# Designing a minibinder for a DUF2203 protein

The target is a DUF2203 domain-containing protein from Actinomycetota, and the sequence used here may be a single domain of it. The site of interest spans several helical stretches and the loops beside them.

The target sequence: MPDRMFTPAEANSALSEVRPAAERLVGVRRRMRELEHTQGALVTAIGGNGGGYAASDLNAAQTELLGLADVAVACVGRLEEIGVVVKDLDTGLLDFPACRPGPDGELAEVELCWQVGEATVSQWHVPGEGFAGRKPIDWDE

The starting binder, 68 residues long: MESLEELARRAIRKYAERLRRGEPDSEEDRFAAIVAQLVNRDPEKGIRFLRIFYGEDALERLRRYLER

Predicted structure:
Amino acid sequence: MPDRMFTPAEANSALSEVRPAAERLVGVRRRMRELEHTQGALVTAIGGNGGGYAASDLNAAQTELLGLADVAVACVGRLEEIGVVVKDLDTGLLDFPACRPGPDGELAEVELCWQVGEATVSQWHVPGEGFAGRKPIDWDE
Amino acid sequence: MESLEELARRAIRKYAERLRRGEPDSEEDRFAAIVAQLVNRDPEKGIRFLRIFYGEDALERLRRYLER
């Protein structure tokens, strides 16, 4: 269980810090996928011929990969400090742990849902339902 | 149950053997090559990155790779 529960207002206030970190993570994910393709091709060519690629090209790709790892670790660490859970790095889908009042006033644990590209935190879902279960936030009490 | 670190080490070893024999398949070995690059140069940071980016998917991909 995460230690922090957000109100909708708190989640929206946190977006000033959450958005840049999430956007960087999506960028890292995209670049990682590009490097996966390039690295596989370089490795296959080297293995088949006993080496034909320039060492500088392989070193540059490895250096970039390690730099991307540094960025990703920092961004995830920041999101964890804020209390946000990353759900999908490809789309930049994040959840804020929250409580929603039920009809009798009892609080139920829910997840406020936000995806990179959205202006505000405006949706929630039941834990486990994810993006498909999104509903507009209907509390501000 | 094998940890991500144990699976990574075994996958790196399998990949290195395939590379030495001139047998790597770019589709099947692609993830193992990334794992090797991350983990061999900085094991602690590499494993953390795999947990962040792939999570349980890393475990499953490594298990599948080793079962071949």
């Amino acid at each position: 269980m995460p230690d922090r529960m957000f109100t909708p207002a708190e989640a929206n206030s946190a977006l000033s810090e959450v958005r840049p970190a999430a956007e960087r993570l999506v960028g890292v994910r995209r670049r990682m996928r590009e490097l996966e393709h390039t690295q596989g091709a370089l490795v296959t060519a080297i293995g088949g011929n006993g080496g034909g690629y320039a060492a500088s090209d392989l070193n540059a790709a490895q250096t970039e990969l390690l730099g991307l790892a540094d960025v990703a670790v920092a961004c995830v660490g920041r999101l964890e400090e804020i209390g946000v859970v990353v759900k999908d790095l490809d789309t930049g889908l994040l959840d804020f742990p929250a409580c929603r009042p039920g009809p009798d006033g009892e609080l139920a644990e829910v997840e406020l849902c936000w995806q990179v590209g959205e202006a505000t935190v405006s949706q929630w879902h039941v834990p486990g339902e994810g993006f498909a279960g999104r509903k507009p936030i209907d509390w501000d009490e | 149950m094998e940890s991500l670190e144990e699976l990574a080490r075994r996958a790196i070893r399998k990949y290195a053997e395939r590379l030495r024999r001139g047998e790597p398949d770019s589709e099947e070995d692609r993830f193992a090559a990334i794992v090797a690059q991350l983990v061999n140069r900085d094991p602690e940071k590499g494993i953390r990155f795999l947990r962040i980016f792939y999570g349980e998917d890393a475990l499953e991909r490594l298990r599948r790779y080793l079962e071949r």

All structures and binding effects here are computed, and none has been measured. Each trial makes one or two mutations in the binder and compares the result with the working design, the best so far. We begin with the starting binder, which the modelling cannot place reliably on the target.

## The binder's first three helices

Is the L19E/I52T variant predicted to bind more strongly or more weakly than the starting binder? Its mutations replace hydrophobic residues in helices 1 and 3, whose contacts are unknown at this stage.

More weakly. The variant also lacks a reliable placement, so contacts cannot explain the result, and neither mutation can be singled out. Both are dropped.

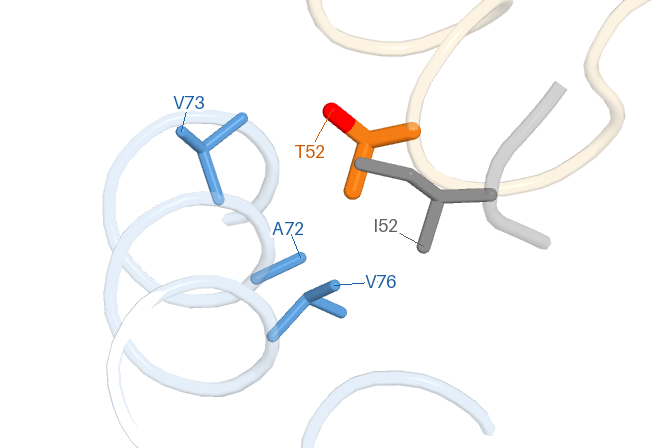
I52T near target A72, V73 and V76, with the old side chain in gray, the new one in orange and the target's residues in blue. Only one of the repeated predictions is pictured each time, with dashes for its possible hydrogen bonds; only those that persist from model to model count as bonds in the text.

Does Q37L make predicted binding worse? It swaps a polar glutamine in helix 2, also without known contacts, for leucine.

No, it makes it better, and this becomes the working design. The binder now settles into a defined position, with L37 against target Q62 and L65 and a backbone hydrogen bond to Q62. Leucine is easier to bury than glutamine, so it may supply a hydrophobic anchor.

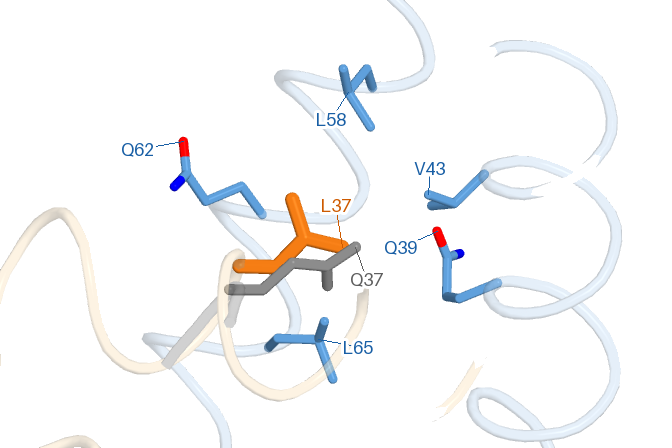
Q37L with target Q39, V43, L58, Q62 and L65.

What happens to binding with Y54R? The tyrosine, in helix 3, only grazes target M32 and E36.

Predicted binding deteriorates and the placement becomes uncertain, so Y54 stays. Arginine might seem a natural partner for the target's glutamate, but the ring may matter more, perhaps by supporting the binder's own fold. Such light contacts do not settle the reason.

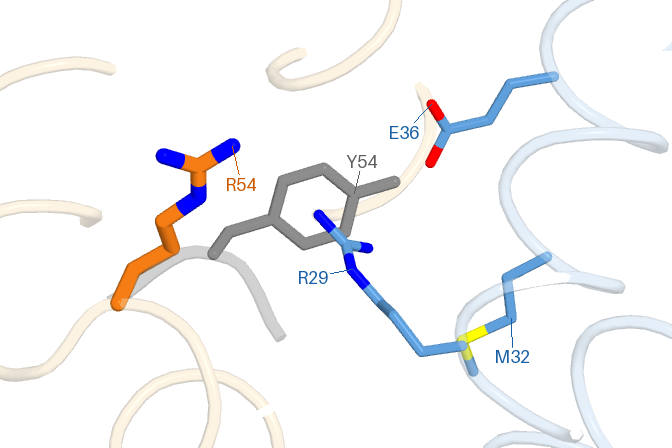
Y54R with target R29, M32 and E36.

Is R30F/I52M expected to be a stronger or weaker binder? R30, in helix 2, rests against G40 in a target loop, while I52 covers target V73 and V76.

Weaker, with no dependable position on the target. Methionine may fit the valines less snugly, or the phenylalanine may be at fault. This trial cannot separate them, and neither is kept.

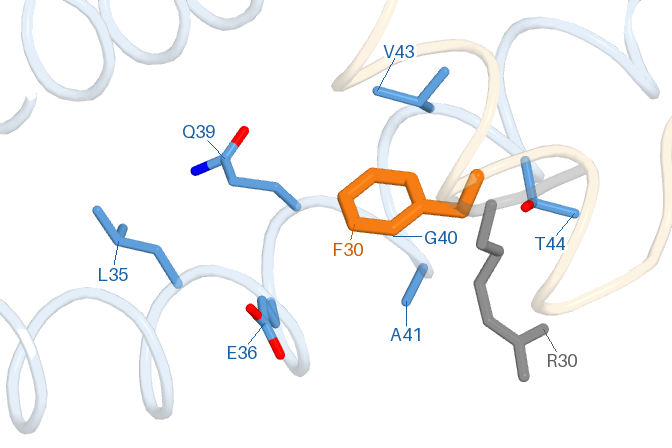
R30F, with the variant laid onto the earlier design's pose, near target E36, Q39, G40 and V43.

## The loop edge and the valine patch

Is Y15D modelled as worse at binding? The tyrosine reaches from helix 1 to V43 in the target's loop.

No, it is about equivalent, and the working design keeps Y15. The aspartate just brushes target G40, V43 and T44. Binder R30 and A33 lose their loop contacts, while binder F49 trades target V28 for L68 and binder F53 gains target M32. These shifts may offset one another.

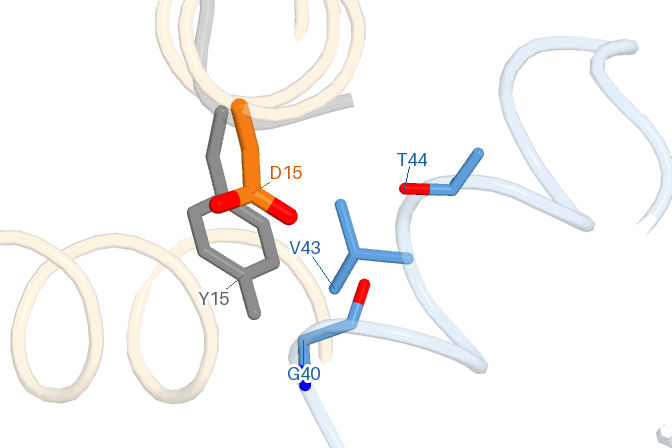
Y15D, with the old binder laid onto the new pose, beside target G40, V43 and T44.

What happens when I52K puts lysine in place of the isoleucine covering target V73 and V76?

Binding probably deteriorates, and the model no longer finds a clear placement. The valines offer nothing to balance a charge, and lysine lacks isoleucine's compact, branched shape. I52 stays, and this single mutation shows that the position matters in its own right.

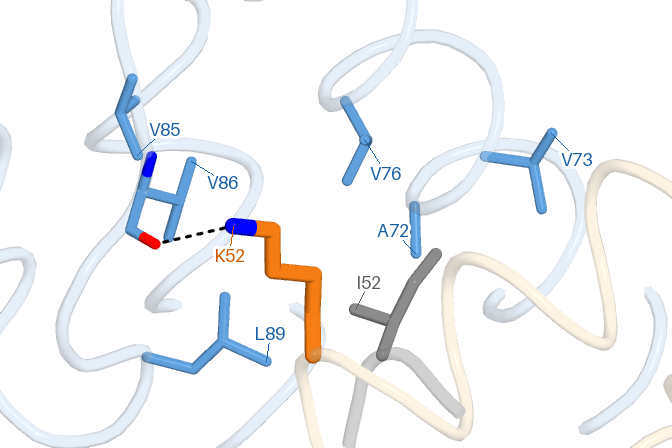
I52K with target A72, V73, V76 and L89.

Does R30K strengthen or weaken predicted binding? It keeps the positive charge on the side chain lying against target G40.

Neither, it is about on par. Lysine touches G40 too, though binder F49 loses target V28. The loop contact apparently does not need arginine's particular head group. The working design is unchanged.

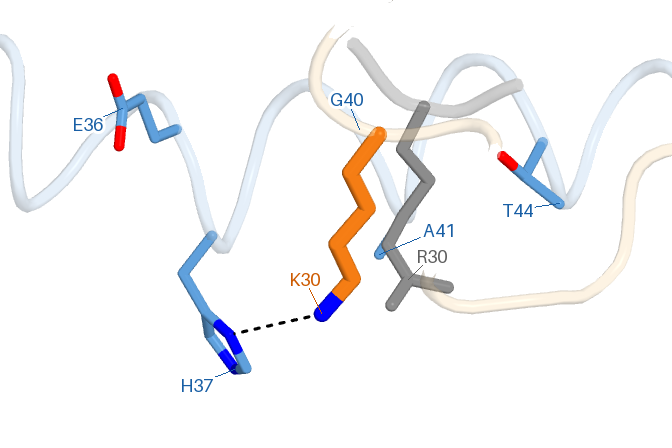
R30K with target E36, H37, G40, A41 and T44.

## The hydrophobic middle

Is F49M expected to bind worse? The phenylalanine, in helix 3, sits among target V28, M32, A69 and A72.

No, it is equivalent, and F49 is retained. Methionine meets target M32, L68 and A69. Binder D42 and K45 gain target L66, and binder I52 gains target A72, but hydrogen bonds from binder R41 to target Q62 and from binder F53 to target R29 disappear. This patch seems to accept a flexible hydrophobic chain as readily as a ring.

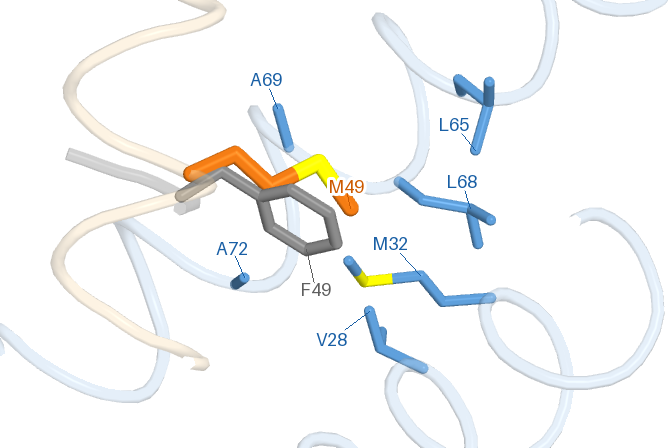
F49M with target V28, M32, L65, L68, A69 and A72.

What does L37W/I52L do to binding? L37 lies against target Q62 and L65, with a backbone hydrogen bond to Q62, and I52 lies against target V73 and V76.

Binding probably deteriorates, and the variant has no well-defined position. Tryptophan may be too bulky, or leucine may branch in the wrong place for the valines. Every variant lacking I52 has fared worse, but only lysine was tried alone, so the cause here remains open. Both mutations are discarded.

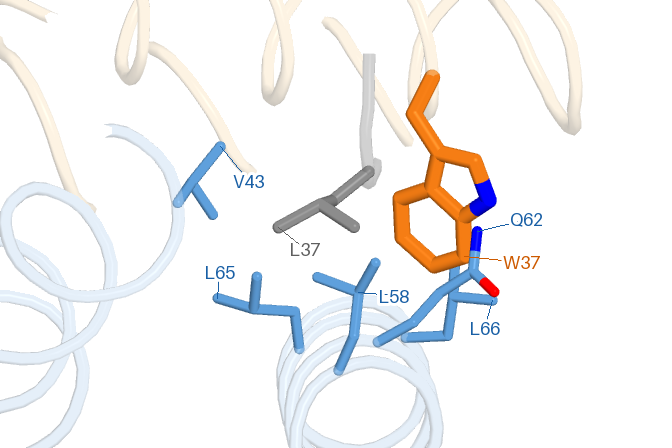
L37W, with the variant laid onto the earlier design's pose, near target V43, Q62, L65 and L66.

Is F53M predicted to be stronger or weaker? This helix 3 phenylalanine occupies a pocket lined by target L25, V28, R29, A72 and L89, and forms a backbone hydrogen bond with R29.

Stronger, so M53 joins L37 in the working design. Methionine keeps the hydrogen bond and the contacts with target V28 and R29. Binder F49 gains target L68 and binder I52 gains target A72, though binder A33 loses target V43. A slimmer, still hydrophobic side chain may let its neighbors on helix 3 settle closer.

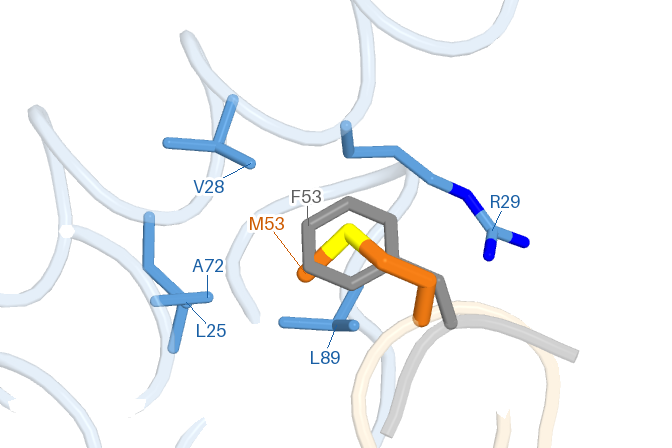
F53M with target L25, V28, R29, A72 and L89.

Is M53E worse in the prediction? Glutamate replaces the methionine that touches target V28 and R29 and has a backbone hydrogen bond to R29.

Yes, far worse, and the binder loses its defined placement. Despite the nearby target arginine, the pocket is mostly nonpolar, and burying a carboxylate there is likely to be costly. M53 stays.

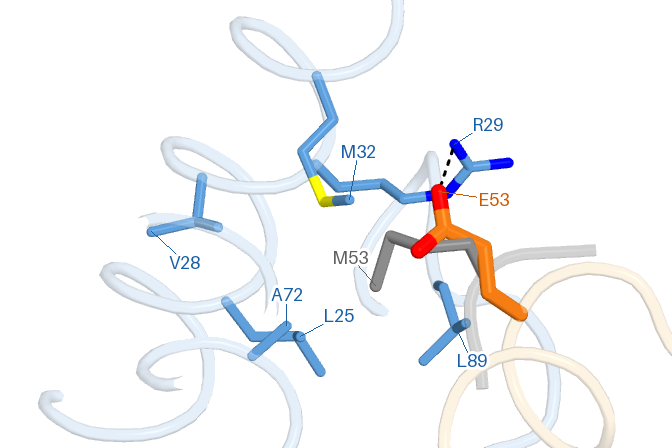
M53E with target L25, V28, R29, M32, A72 and L89.

What happens with L38F, which enlarges the helix 2 residue resting on target L65 and L66?

Predicted binding deteriorates, so L38 stays. The ring keeps those partners and adds target A69, but the binder shifts. Binder L37 gains target L66 while losing its hydrogen bond to target Q62, and binder R41 loses Q62 altogether. The extra bulk seems to push the helix out of a better position.

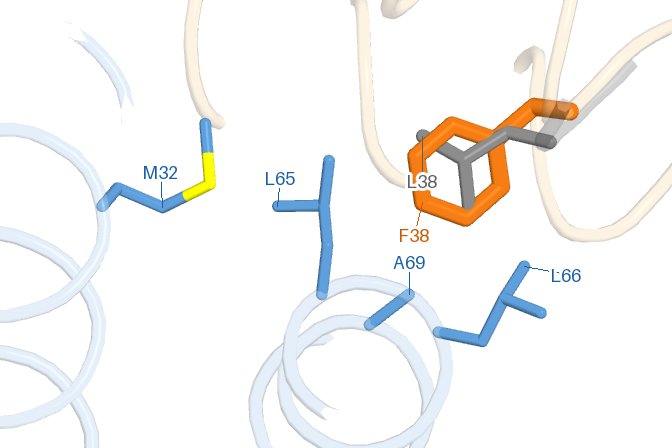
L38F with target M32, L65, L66 and A69.

## Helix 4 and the loop side

Does L59R make a stronger or weaker binder in the model? The leucine, in helix 4, has no lasting contact with the target.

Stronger, and R59 is carried forward. The arginine has no lasting target contact either, so the interface does not explain the gain. An effect on the binder's fold or overall charge is possible.

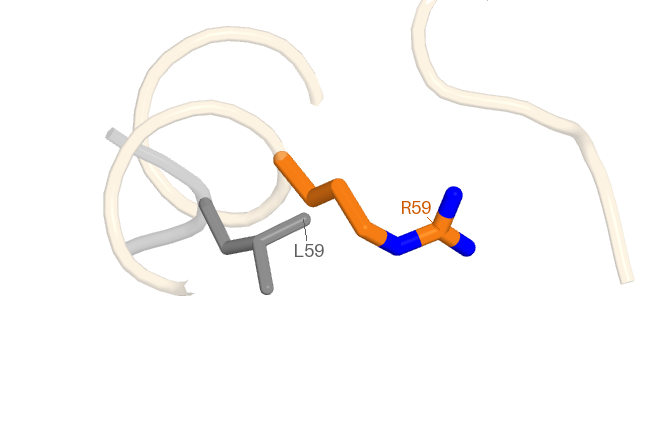
L59R, with no target residue close enough to be drawn.

Is S26E/I34N predicted to bind worse? Both positions are in helix 2, where S26 has no regular partner and I34 touches target M32, E36 and L65.

No, it is better, and both mutations enter the working design. E26 reaches G40 and L42 in the target's loop, while N34 keeps only target L65. Binder A33 regains target V43. Binder L37 leaves target L65 and comes against target Y53, moving its backbone hydrogen bond there from Q62, and binder R41 stops leaning on target Q62. Helix 2 seems to engage the loop more fully, though neither mutation can take the credit alone.

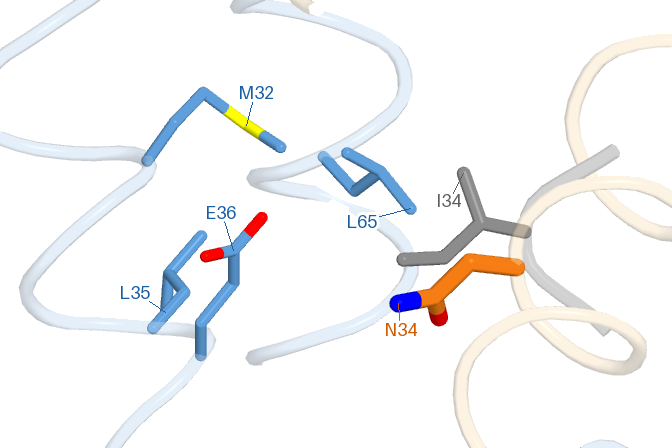
I34N with target M32, L35, E36 and L65.

What happens when A33S adds a hydroxyl to the small helix 2 residue touching target V43?

Binding probably stays level, and A33 is kept. Serine touches target L42 and hydrogen bonds to the backbone of V43, but binder L37 loses its hydrogen bond to target Y53. The gain and loss may cancel.

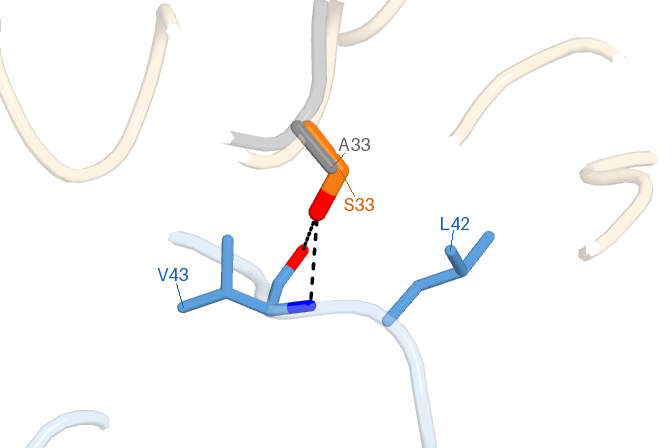
A33S with target L42 and V43.

Is R61F expected to be stronger or weaker? The arginine, in helix 4, forms a salt bridge with target E36.

Neither, it is about on par, and R61 remains. Phenylalanine makes no persistent target contact, and binder Y54 no longer rests against target E36. The salt bridge seems to contribute little, as is common when water competes for both charges.

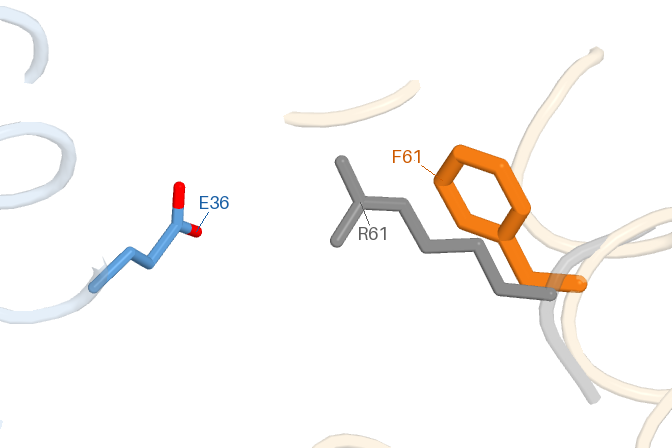
R61F with target E36.

Does R30Y worsen predicted binding? In the current working design, R30 hydrogen bonds to the backbone of target E36.

No, it is equivalent, and the arginine stays. Tyrosine lies against target E36 instead, while binder L37 loses its hydrogen bond to target Y53. With lysine also tolerated, position 30 looks permissive. That points toward I52M as the problem in R30F/I52M, although phenylalanine was never tried alone.

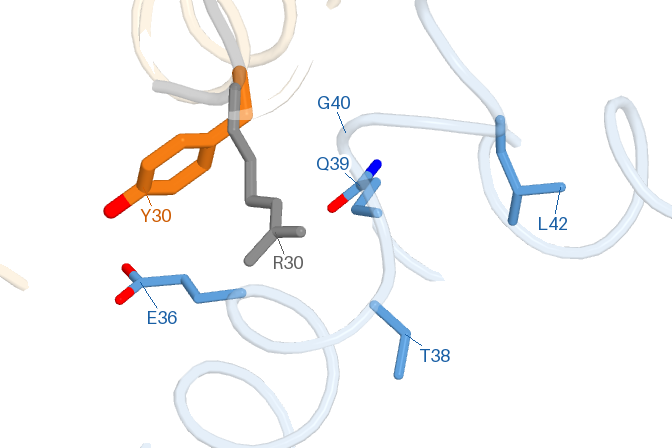
R30Y with target E36, T38, Q39, G40 and L42.

## The pocket around binder position 53

What happens to binding with M53W? The methionine now nestles among target V28, R29, M32 and L89, still with its backbone hydrogen bond to R29.

Predicted binding deteriorates sharply, and the mutation is dropped. Tryptophan keeps target R29 and M32 and the hydrogen bond, but loses V28 and L89. Elsewhere, binder A33, N34 and R41 lose their contacts with target V43, L65 and L66, respectively. The ring is probably too large to enter the pocket and may lever the binder away.

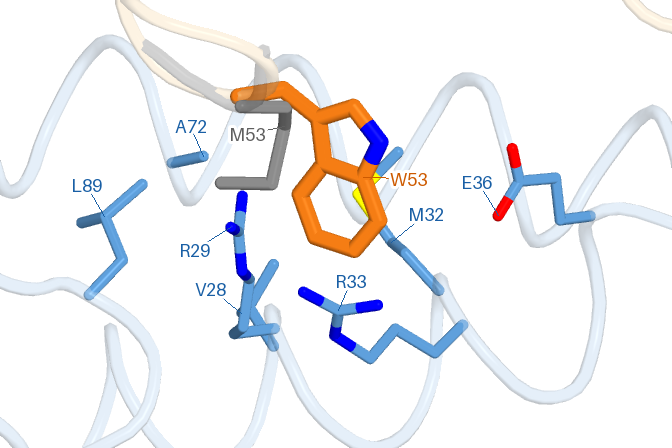
M53W with target V28, R29, M32, A72 and L89.

## What this target wants from a binder

The best design overall carries S26E/I34N/Q37L/F53M/L59R. It is predicted to bind far better than the starting binder, and its interface is modelled with confidence.

The final sequence: MESLEELARRAIRKYAERLRRGEPDEEEDRFAANVALLVNRDPEKGIRFLRIMYGEDARERLRRYLER

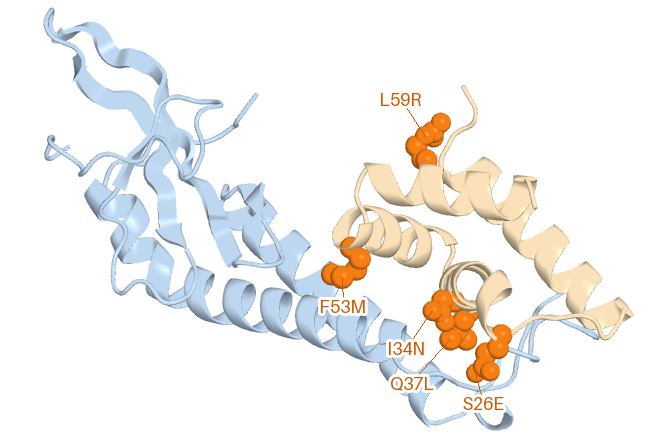
The final complex, with the target in pale blue, the binder in pale orange and the side chains that differ from the start as orange spheres.

The predictions favor moderately sized hydrophobic side chains on binder helices 2 and 3. Leucine suits position 37, where it ends up among target V43, Y53, Q62 and L66, and it beats phenylalanine at 38, against target L65. Position 49 accepts phenylalanine or methionine. Isoleucine is the best-supported choice at 52, over target V73 and V76. Position 53 is selective: methionine does best, ahead of phenylalanine, while glutamate and tryptophan are strongly disfavored.

Around this center, the predictions favor keeping binder Y54, which hydrogen bonds to target E36, along with R59 and the E26/N34 pair. Binder positions 15, 30, 33 and 61 tolerate the replacements tried. The final model also has salt bridges from binder R41 and K45 to target D70, and from binder R48 to target E80, but no trial tests their worth.

What the predictions argue against is charge at binder positions 52 and 53, arginine at 54, and extra bulk at 38 and 53. On this surface, a side chain that lets its neighbors sit well appears to count for more than one that simply reaches farther.